The target was a bacterial heavy metal-associated domain protein, and the binder was an antibody Fv made of a VH and a VL chain.

Target sequence: MMEKVLEIEGMTCAHCVARVKSALEGVAGVTSAEVDLESGTAKLHLQAAVTDDVLEGAVEDAGYEIV

Starting design: VH: QVQLVQSGAEVKKPGASVKVSCKASGYTSTGGAMNWVRQAPGQGLEWMGWIYPKSGITNYAQKVQGRVTMTADTSTSTAYMDLRSLRSDDTAVYYCARGLPDEGIYGMGVWGQGTTVTVSS VL: DIVMTQTPLSLSVTPGQPASISCKSSQSVVTSRGNALLYWYLQKPGQPPQLLIYKASNRFSGVPDRFSGSGSGTDFTLKISRVEAEDVGIYYCMQLKLLTRTFGQGTKVEIK

The predicted pose of the binder on its target:
């Protein structure tokens, strides 16, 4: 089981957390995303390798940025 | 081949509701949001909102907040946009649009054919 | 919301001549990692919009190389090196930077 931590810019509320979580959990190979508003991070649990570009695109699609 | 196919044209009276469907096919992944965009006659494009089909999480444009509900049924690969309390200025062509995540393209890479909704008394 | 302003709103071009469309955003649409979240669409008469350019400068699959996108920050340009009859329609820029998507007003391109 692989884990990855992302730093996310632009999350200011619980709705932001839900959007980022949904975007990341829609990516093939991501089993879950634990999004923390206070630290501005997302901890991913991966069942397959996922490129940084795919994760970046997913977060951007939701309206946020990986730092 | 990736494709979005929408339900047929609708004619409604003011105060009614309309529900437009959008069926996705040919996708190998489920990533990316499904967007809804409308275009009034002779006007530009107006984004209405998006939904992440798996989670059901939505984001709506301010102008339609409170009147719109977007849903999805992953078992049929179909998204829905339900607009309530219709007014004559809701007359438009309604599009669904989604990314091409297998090509690394998010946003609105693929568009449905459009659904004409006419609101008249 | 980010306001997207296109100029010109209408353009009449002799076949084979170049065309250029400007899109200006009210704030930067470029991420901290340098991704310009600016897209160009063409809506041909009677058709849904179709993607031409993603992330400012990348041609979508099947788009002829006479189309090119450039720019950064708040200023973006779509160029058509030699306009053909099939290029007639309304061109829109769109930003994907914030929670909401916003389109420019559109630029109608016609052949004279």
């Amino acid at each position: 089981m692989m884990e990855k931590v992302l730093e996310i810019e632009g999350m200011t509320c619980a709705h932001c957390v839900a959007r980022v979580k949904s975007a990341l959990e829609g990516v093939a190979g991501v089993t879950s995303a634990e999004v923390d508003l206070e630290s501005g991070t997302a901890k991913l649990h991966l069942q397959a390798a996922v490129t940084d570009d795919v994760l970046e695109g997913a977060v951007e699609d939701a309206g946020y940025e990986i730092v | 081949q990736v494709q979005l196919v929408q339900s047929g044209a609708e004619v409604k009276k003011p105060g009614a509701s309309v529900k437009v469907s959008c069926k996705a096919s040919g996708y190998t992944s489920t990533g990316g949001a499904m967007n809804w965009v409308r275009q009034a006659p002779g006007q530009g494009l107006e984004w209405m909102g998006w939904i992440y089909p798996k989670s059901g999480i939505t984001n709506y444009a301010q102008k339609v907040q409170g009147r719109v509900t977007m849903t999805a049924d992953t078992s049929t690969s179909t998204a829905y946009m339900d607009l309530r309390s219709l007014r004559s200025d809701d007359t438009a062509v309604y599009y669904c649009a989604r990314g091409l995540p297998d090509e690394g393209i998010y946003g609105m890479g693929v568009w449905g054919q459009g659904t004409t909704v006419t609101v008249s008394s | 919301d980010i306001v997207m302003t296109q100029t010109p709103l209408s353009l009449s071009v002799t076949p084979g001549q170049p065309a250029s469309i400007s899109c200006k955003s009210s704030q930067s649409v470029v991420t901290s990692r340098g991704n310009a979240l600016l897209y160009w669409y063409l809506q041909k008469p009677g058709q849904p919009p179709q993607l031409l350019i993603y992330k400012a400068s990348n041609r979508f699959s099947g788009v002829p190389d006479r189309f090119s996108g450039s720019g950064s920050g708040t200023d973006f340009t779509l160029k058509i090196s030699r306009v053909e009859a099939e290029d007639v329609g309304i061109y829109y820029c769109m930003q994907l930077k914030l929670l909401t998507r916003t389109f420019g007003q559109g630029t109608k391109v016609e052949i004279k």

The site lay mostly on two helical stretches of the target, one carrying Arg19, Ser22 and Ala23, the other the acidic Glu56, Glu60 and Asp61, followed by a loop holding Glu65. Antibody residues are marked VH or VL and numbered sequentially along each chain; unmarked residues belong to the target. Every structure and outcome here was computed, and none came from an assay.

The first design combined VH G99A/Y106F with VL T31S/L98M. VH Tyr106 in CDR-H3 had rested on Gly57, Ala58 and Asp61, and VL Thr31 on Glu60 and Glu65, while the other two contributed little contact. The computed result was essentially unaltered binding, so the start remained the running best. VH Phe106 kept the ring's contacts and reached Val54, suggesting the hydroxyl was dispensable. However, VL Ser31 let go of Glu60, and VH Ala33 and VH Tyr52 lost hydrogen bonds, so gains and losses may have cancelled.

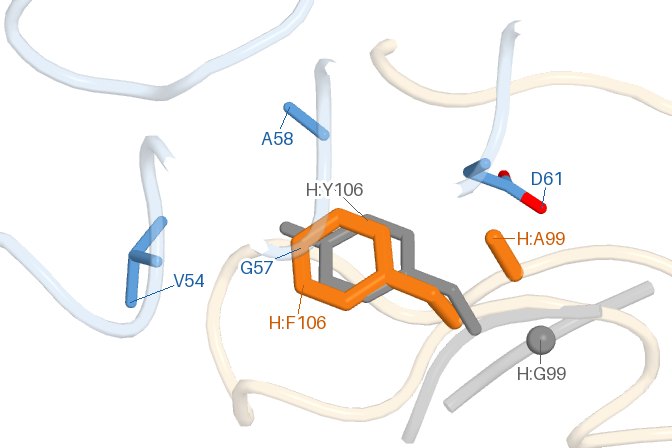
VH G99A/Y106F beside Val54, Gly57, Ala58 and Asp61, with old side chains gray, new ones orange and target residues blue. Throughout, dashed lines are the polar contacts of just the one model drawn; the text follows the consensus of the predictions, so the two can differ.

VL R101E reversed the charge of a CDR-L3 arginine that had held Asp61 through a salt bridge and a hydrogen bond to its backbone. The bottom line was far poorer predicted binding, with no reliable placement on the target. A glutamate facing an aspartate probably turned attraction into repulsion.

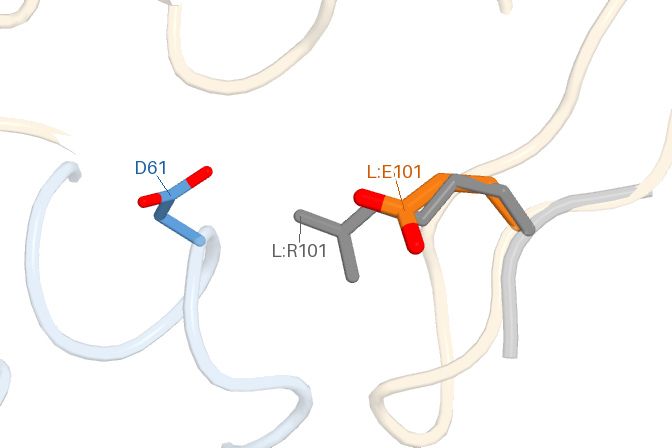
VL R101E near Asp61, overlaid on the earlier design's pose.

Next came VH G32R/Y106H with VL R33N/L99F. VH Gly32 had grazed Asp61, and VH Tyr106 had covered the acidic helix. VL Arg33 had paired with Glu56, and VL Leu99 had leaned on Arg19 and Tyr64. Swapping these in was predicted to leave a much weaker binder. The complex was too uncertain to interpret, though giving up a salt bridge to an acidic surface was one plausible cost.

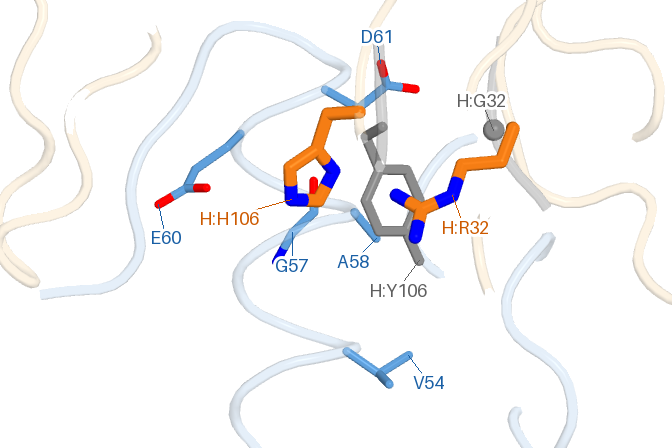
VH G32R/Y106H overlaid on the earlier pose, near Gly57, Ala58, Glu60 and Asp61.

VH S55T/G107N with VL S32Y/L99W enlarged four residues. VH Ser55 had hydrogen-bonded to Ser22, the VH Gly107 backbone to Asp61, and VL Ser32 to Glu65, while VL Leu99 lay against Arg19 and Tyr64. With these edits, the complex was expected to form far less readily. No dependable structure emerged; crowding was a possible cause, but no single edit could be blamed.

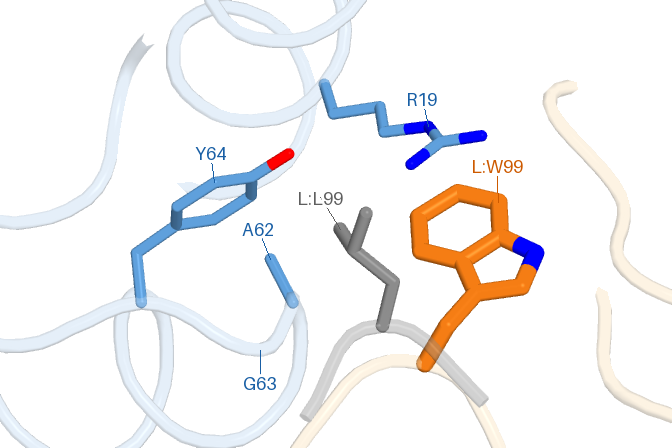
VL L99W among Arg19, Ala62, Gly63 and Tyr64.

VL L98G removed a CDR-L3 side chain that had only brushed Gly63. Binding was computed to be tighter, and this became the running best. The glycine still just skimmed Gly63, but neighbouring VL Leu99 traded its contact with Arg19 for one with Gly63. Glycine's backbone freedom may have let the loop settle more comfortably.

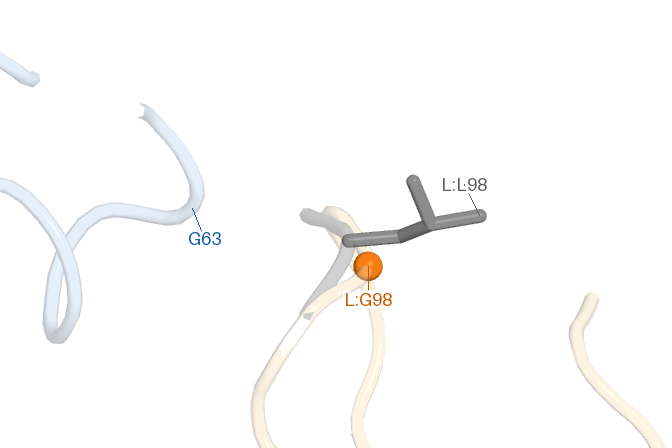
VL L98G next to Gly63.

On that background, VH Y52I was tried with VL L37T/G98P/L99P. VH Tyr52 in CDR-H2 had covered Ser22, Ala23 and Ala62, hydrogen-bonding to Asp61 and the Ala62 backbone. VL Leu37 had touched Glu60, and the CDR-L3 pair lay by Gly63 and Tyr64. The prediction came down to much poorer binding, without a trustworthy pose. Consecutive prolines could have distorted the loop, and isoleucine may have lacked the tyrosine's reach.

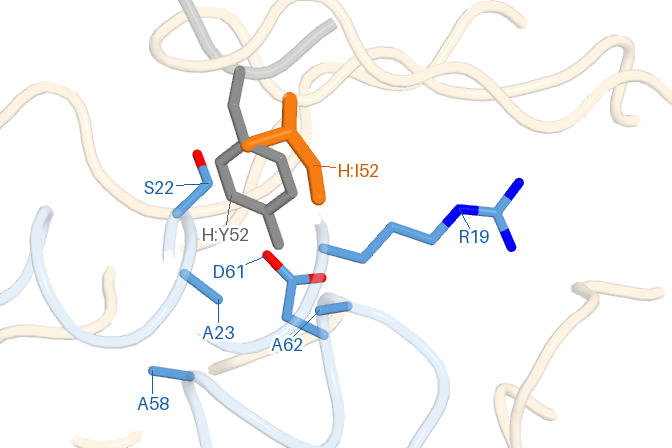
VH Y52I facing Ser22, Ala23, Asp61 and Ala62.

VL L99G took away the leucine that now sat against Gly63 and Tyr64. The swap gave a stronger predicted binder and was carried forward with VL L98G. The new glycine made only light contact with Asp61, Ala62 and Gly63. Elsewhere, the VH Thr58 backbone gained a hydrogen bond to Arg19, while VH Ala33 and VH Tyr52 lost theirs to the acidic helix. Less bulk in CDR-L3 perhaps allowed the whole Fv to reseat.

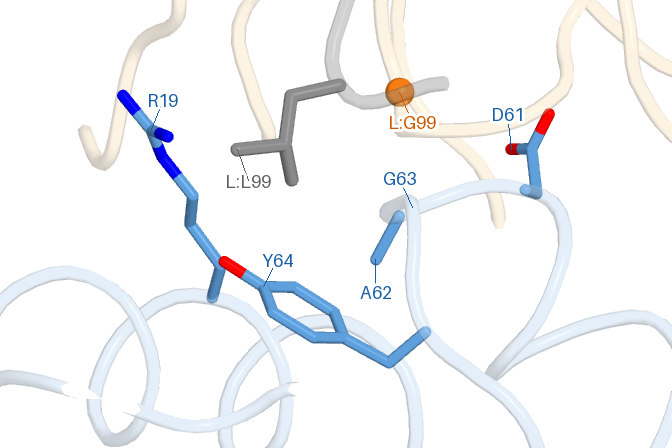
VL L99G with Arg19, Asp61, Ala62, Gly63 and Tyr64.

VL R101Q put a neutral amide in place of the arginine paired with Asp61. After this edit, the modelled complex formed far less readily. The glutamine found no lasting contact, and a salt bridge gained between VL Lys97 and Glu65 did not compensate. Together with the glutamate variant, this suggested that avoiding repulsion was not enough: Asp61 seemed to need arginine's charge and reach.

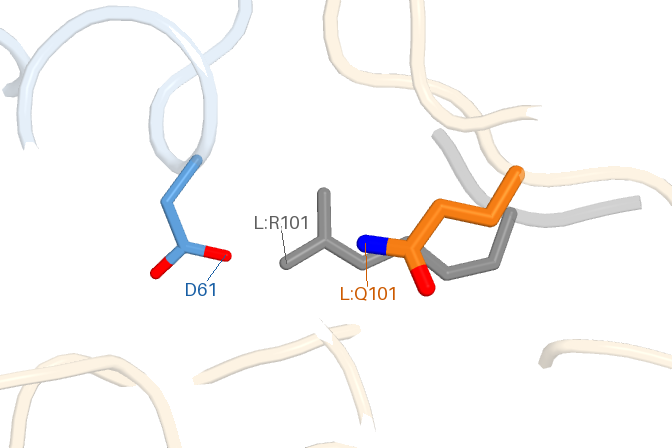
VL R101Q opposite Asp61.

Another design joined VH A33R/I57S to VL G98N/R101N. VH Ile57 had lain across Ala18, Arg19 and Ser22, and VL Arg101 had gripped Asp61; the other two scarcely met the target. Computed binding was much weaker, and the pose was unresolved. Losing VL Arg101 could have been enough by itself, so the result said little about the other edits.

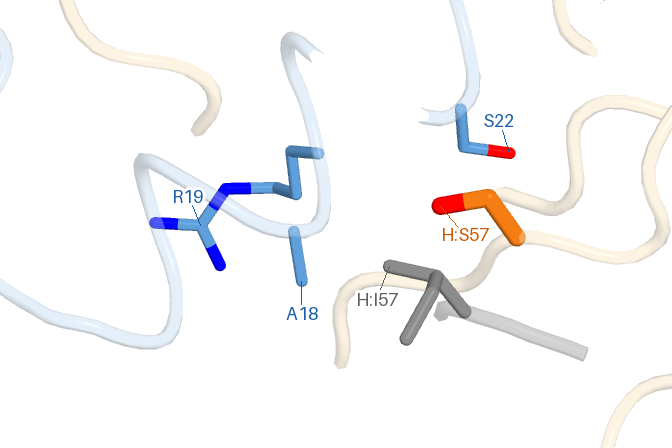
VH I57S beside Ala18, Arg19 and Ser22.

VH Y52A trimmed the ring over Ser22, Ala23 and Ala62 to a methyl group. The upshot was far poorer predicted binding, with no convincing docked arrangement. Alanine was probably too short to span this patch of small residues from both helices.

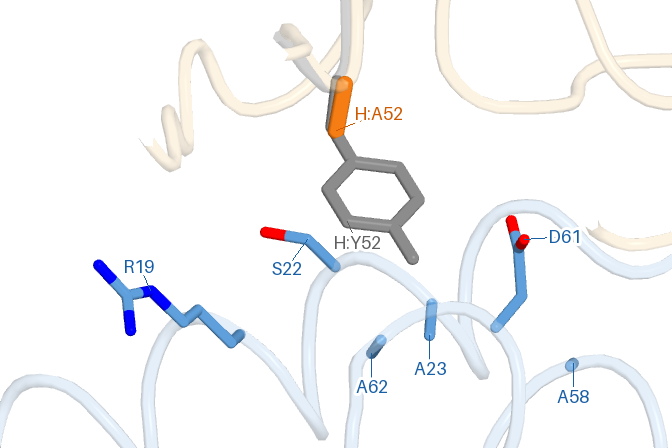
VH Y52A laid onto the earlier pose, with Ser22, Ala23 and Ala62.

VH Y52R then appeared with VL L37H/L96H/G98F. The tyrosine had bridged the helices, VL Leu37 had met Glu60, VL Leu96 had grazed Glu60 and Asp61, and VL Gly98 had skimmed Gly63. These replacements were expected to leave a far weaker binder. No reliable contacts could be read, but a charge in the tyrosine's place and renewed bulk in CDR-L3 were both suspects.

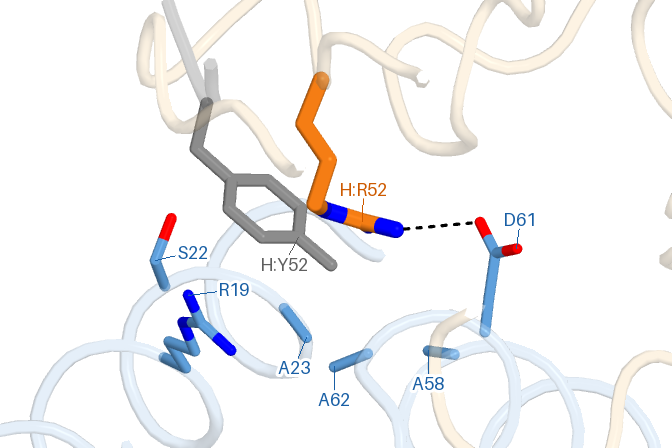
VH Y52R near Arg19, Ser22, Ala23 and Ala62.

VH T30I/A33P/Y52G with VL T31S changed the same tyrosine, along with VH Thr30 and VH Ala33, which had brushed Gly26 and Asp61 respectively, and VL Thr31, which had rested on Glu60 and Glu65. So edited, the Fv was predicted to form its complex much less readily. Its position was uncertain, but the alanine result pointed to the missing VH Tyr52 side chain as a likely contributor.

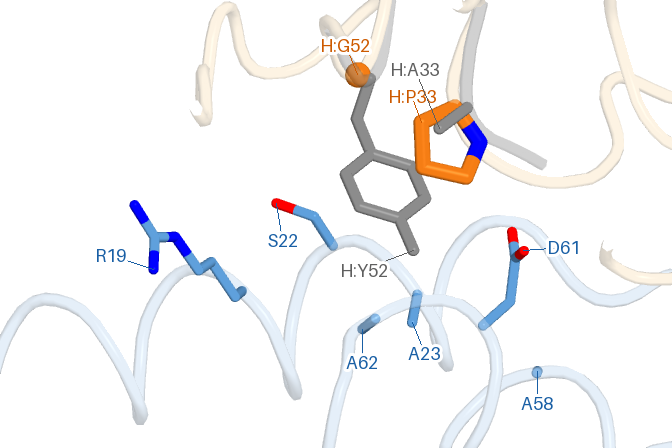
VH A33P/Y52G superimposed on the earlier pose, with Ser22, Ala23, Asp61 and Ala62.

VH G31Y/N59D/Y106T came with VL G99L. VH Gly31 had shared a backbone hydrogen bond with Gly26, VH Asn59 had touched Arg19, VH Tyr106 had covered Gly57, Ala58 and Asp61, and VL Gly99 had hovered near Ala62. Binding was computed to be far weaker. Yet VH Asp59 gained a salt bridge to Arg19 and a hydrogen bond to His15, and VH Tyr31 settled against Gly26, Val27 and Ala58. Against that, VH Thr106 missed Ala58, VH Ile57 left Ser22, and the VH Thr58 bond to Arg19 vanished. Losing the ring and restoring the leucine may have outweighed the attractive new contacts.

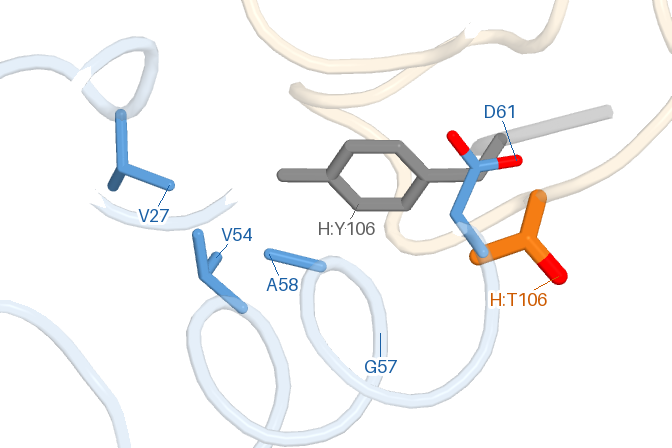
VH Y106T with Val27, Val54, Gly57, Ala58 and Asp61.

VH Y52M exchanged the ring on Ser22, Ala23 and Ala62 for a flexible, nonpolar chain. The bottom line was predicted binding about unaffected, and the running best kept its tyrosine. Methionine covered the same residues, and the VH Ala33 backbone regained its bond to Asp61. Nonpolar reach apparently mattered more here than aromaticity or a hydroxyl.

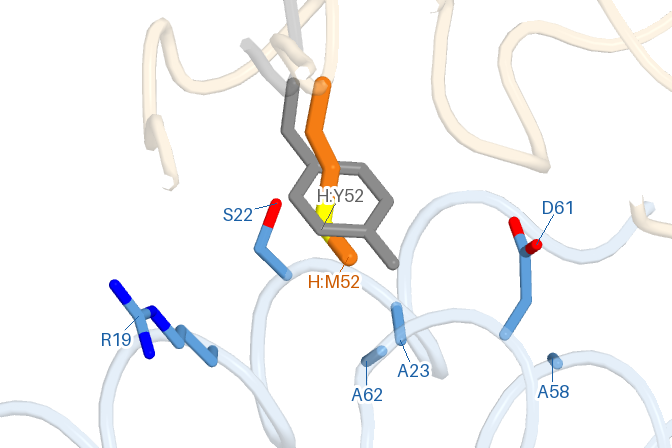
VH Y52M facing Ser22, Ala23 and Ala62.

VH G32P/Y106F/G109A was paired with VL L96T. VH Tyr106 had lain on the acidic helix, VH Gly32 and VL Leu96 had only grazed it, and VH Gly109 had made no lasting contact. Swapping these in produced a stronger predicted binder and a new running best. VH Phe106 still covered Gly57, Ala58 and Asp61, VH Pro32 brushed Gly26, and VL Lys55 lost its salt bridge to Glu60. The contacts did not explain the gain. Replacing glycines might have steadied the VH loops, but no edit was tested alone.

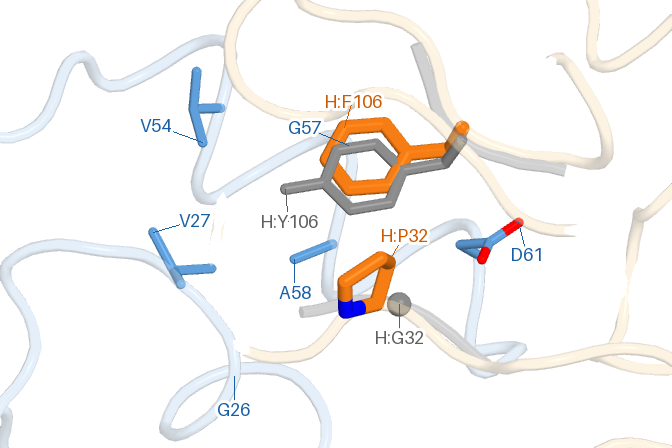
VH G32P/Y106F near Gly26, Gly57, Ala58 and Asp61.

That design was the overall best. It carried VH G32P/Y106F/G109A and VL L96T/L98G/L99G, had a confidently modelled interface, and was predicted to bind far better than the start.

Final design: VH: QVQLVQSGAEVKKPGASVKVSCKASGYTSTGPAMNWVRQAPGQGLEWMGWIYPKSGITNYAQKVQGRVTMTADTSTSTAYMDLRSLRSDDTAVYYCARGLPDEGIFGMAVWGQGTTVTVSS VL: DIVMTQTPLSLSVTPGQPASISCKSSQSVVTSRGNALLYWYLQKPGQPPQLLIYKASNRFSGVPDRFSGSGSGTDFTLKISRVEAEDVGIYYCMQTKGGTRTFGQGTKVEIK

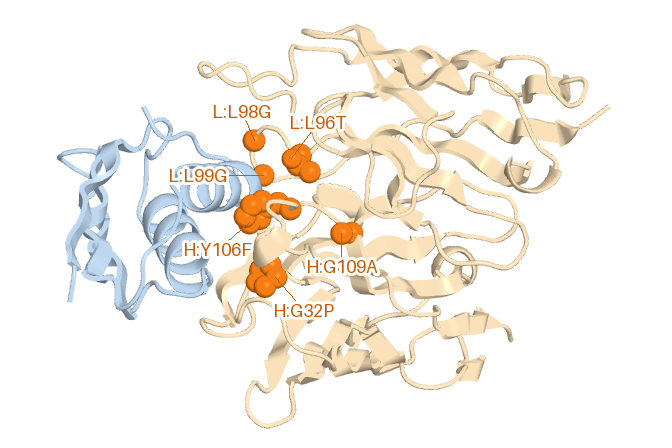
The whole final complex, with the target pale blue, the binder pale orange and side chains changed from the start as orange spheres.

Against this target, the predictions favored two anchors: VL Arg101 paired with Asp61, and a long, largely nonpolar side chain at VH 52, tyrosine or methionine, over Ser22, Ala23 and Ala62. The better designs also kept an aromatic ring at VH 106 on Gly57 and Ala58, the VH Gly107 backbone on Asp61, and VH Trp50 and VH Ile57 against Arg19. VL Ser32, VL Arg33 and VL Asn35 supplied polar partners for the glutamates, although none of these supporting positions was tested singly.

At VL 98 and VL 99, the predictions preferred glycine to leucine. They argued most clearly against neutralizing or reversing the charge at VL 101 and against cutting VH 52 down to a small residue. Designs that changed several established contacts at once usually fared much worse, even the one that added a salt bridge to Arg19.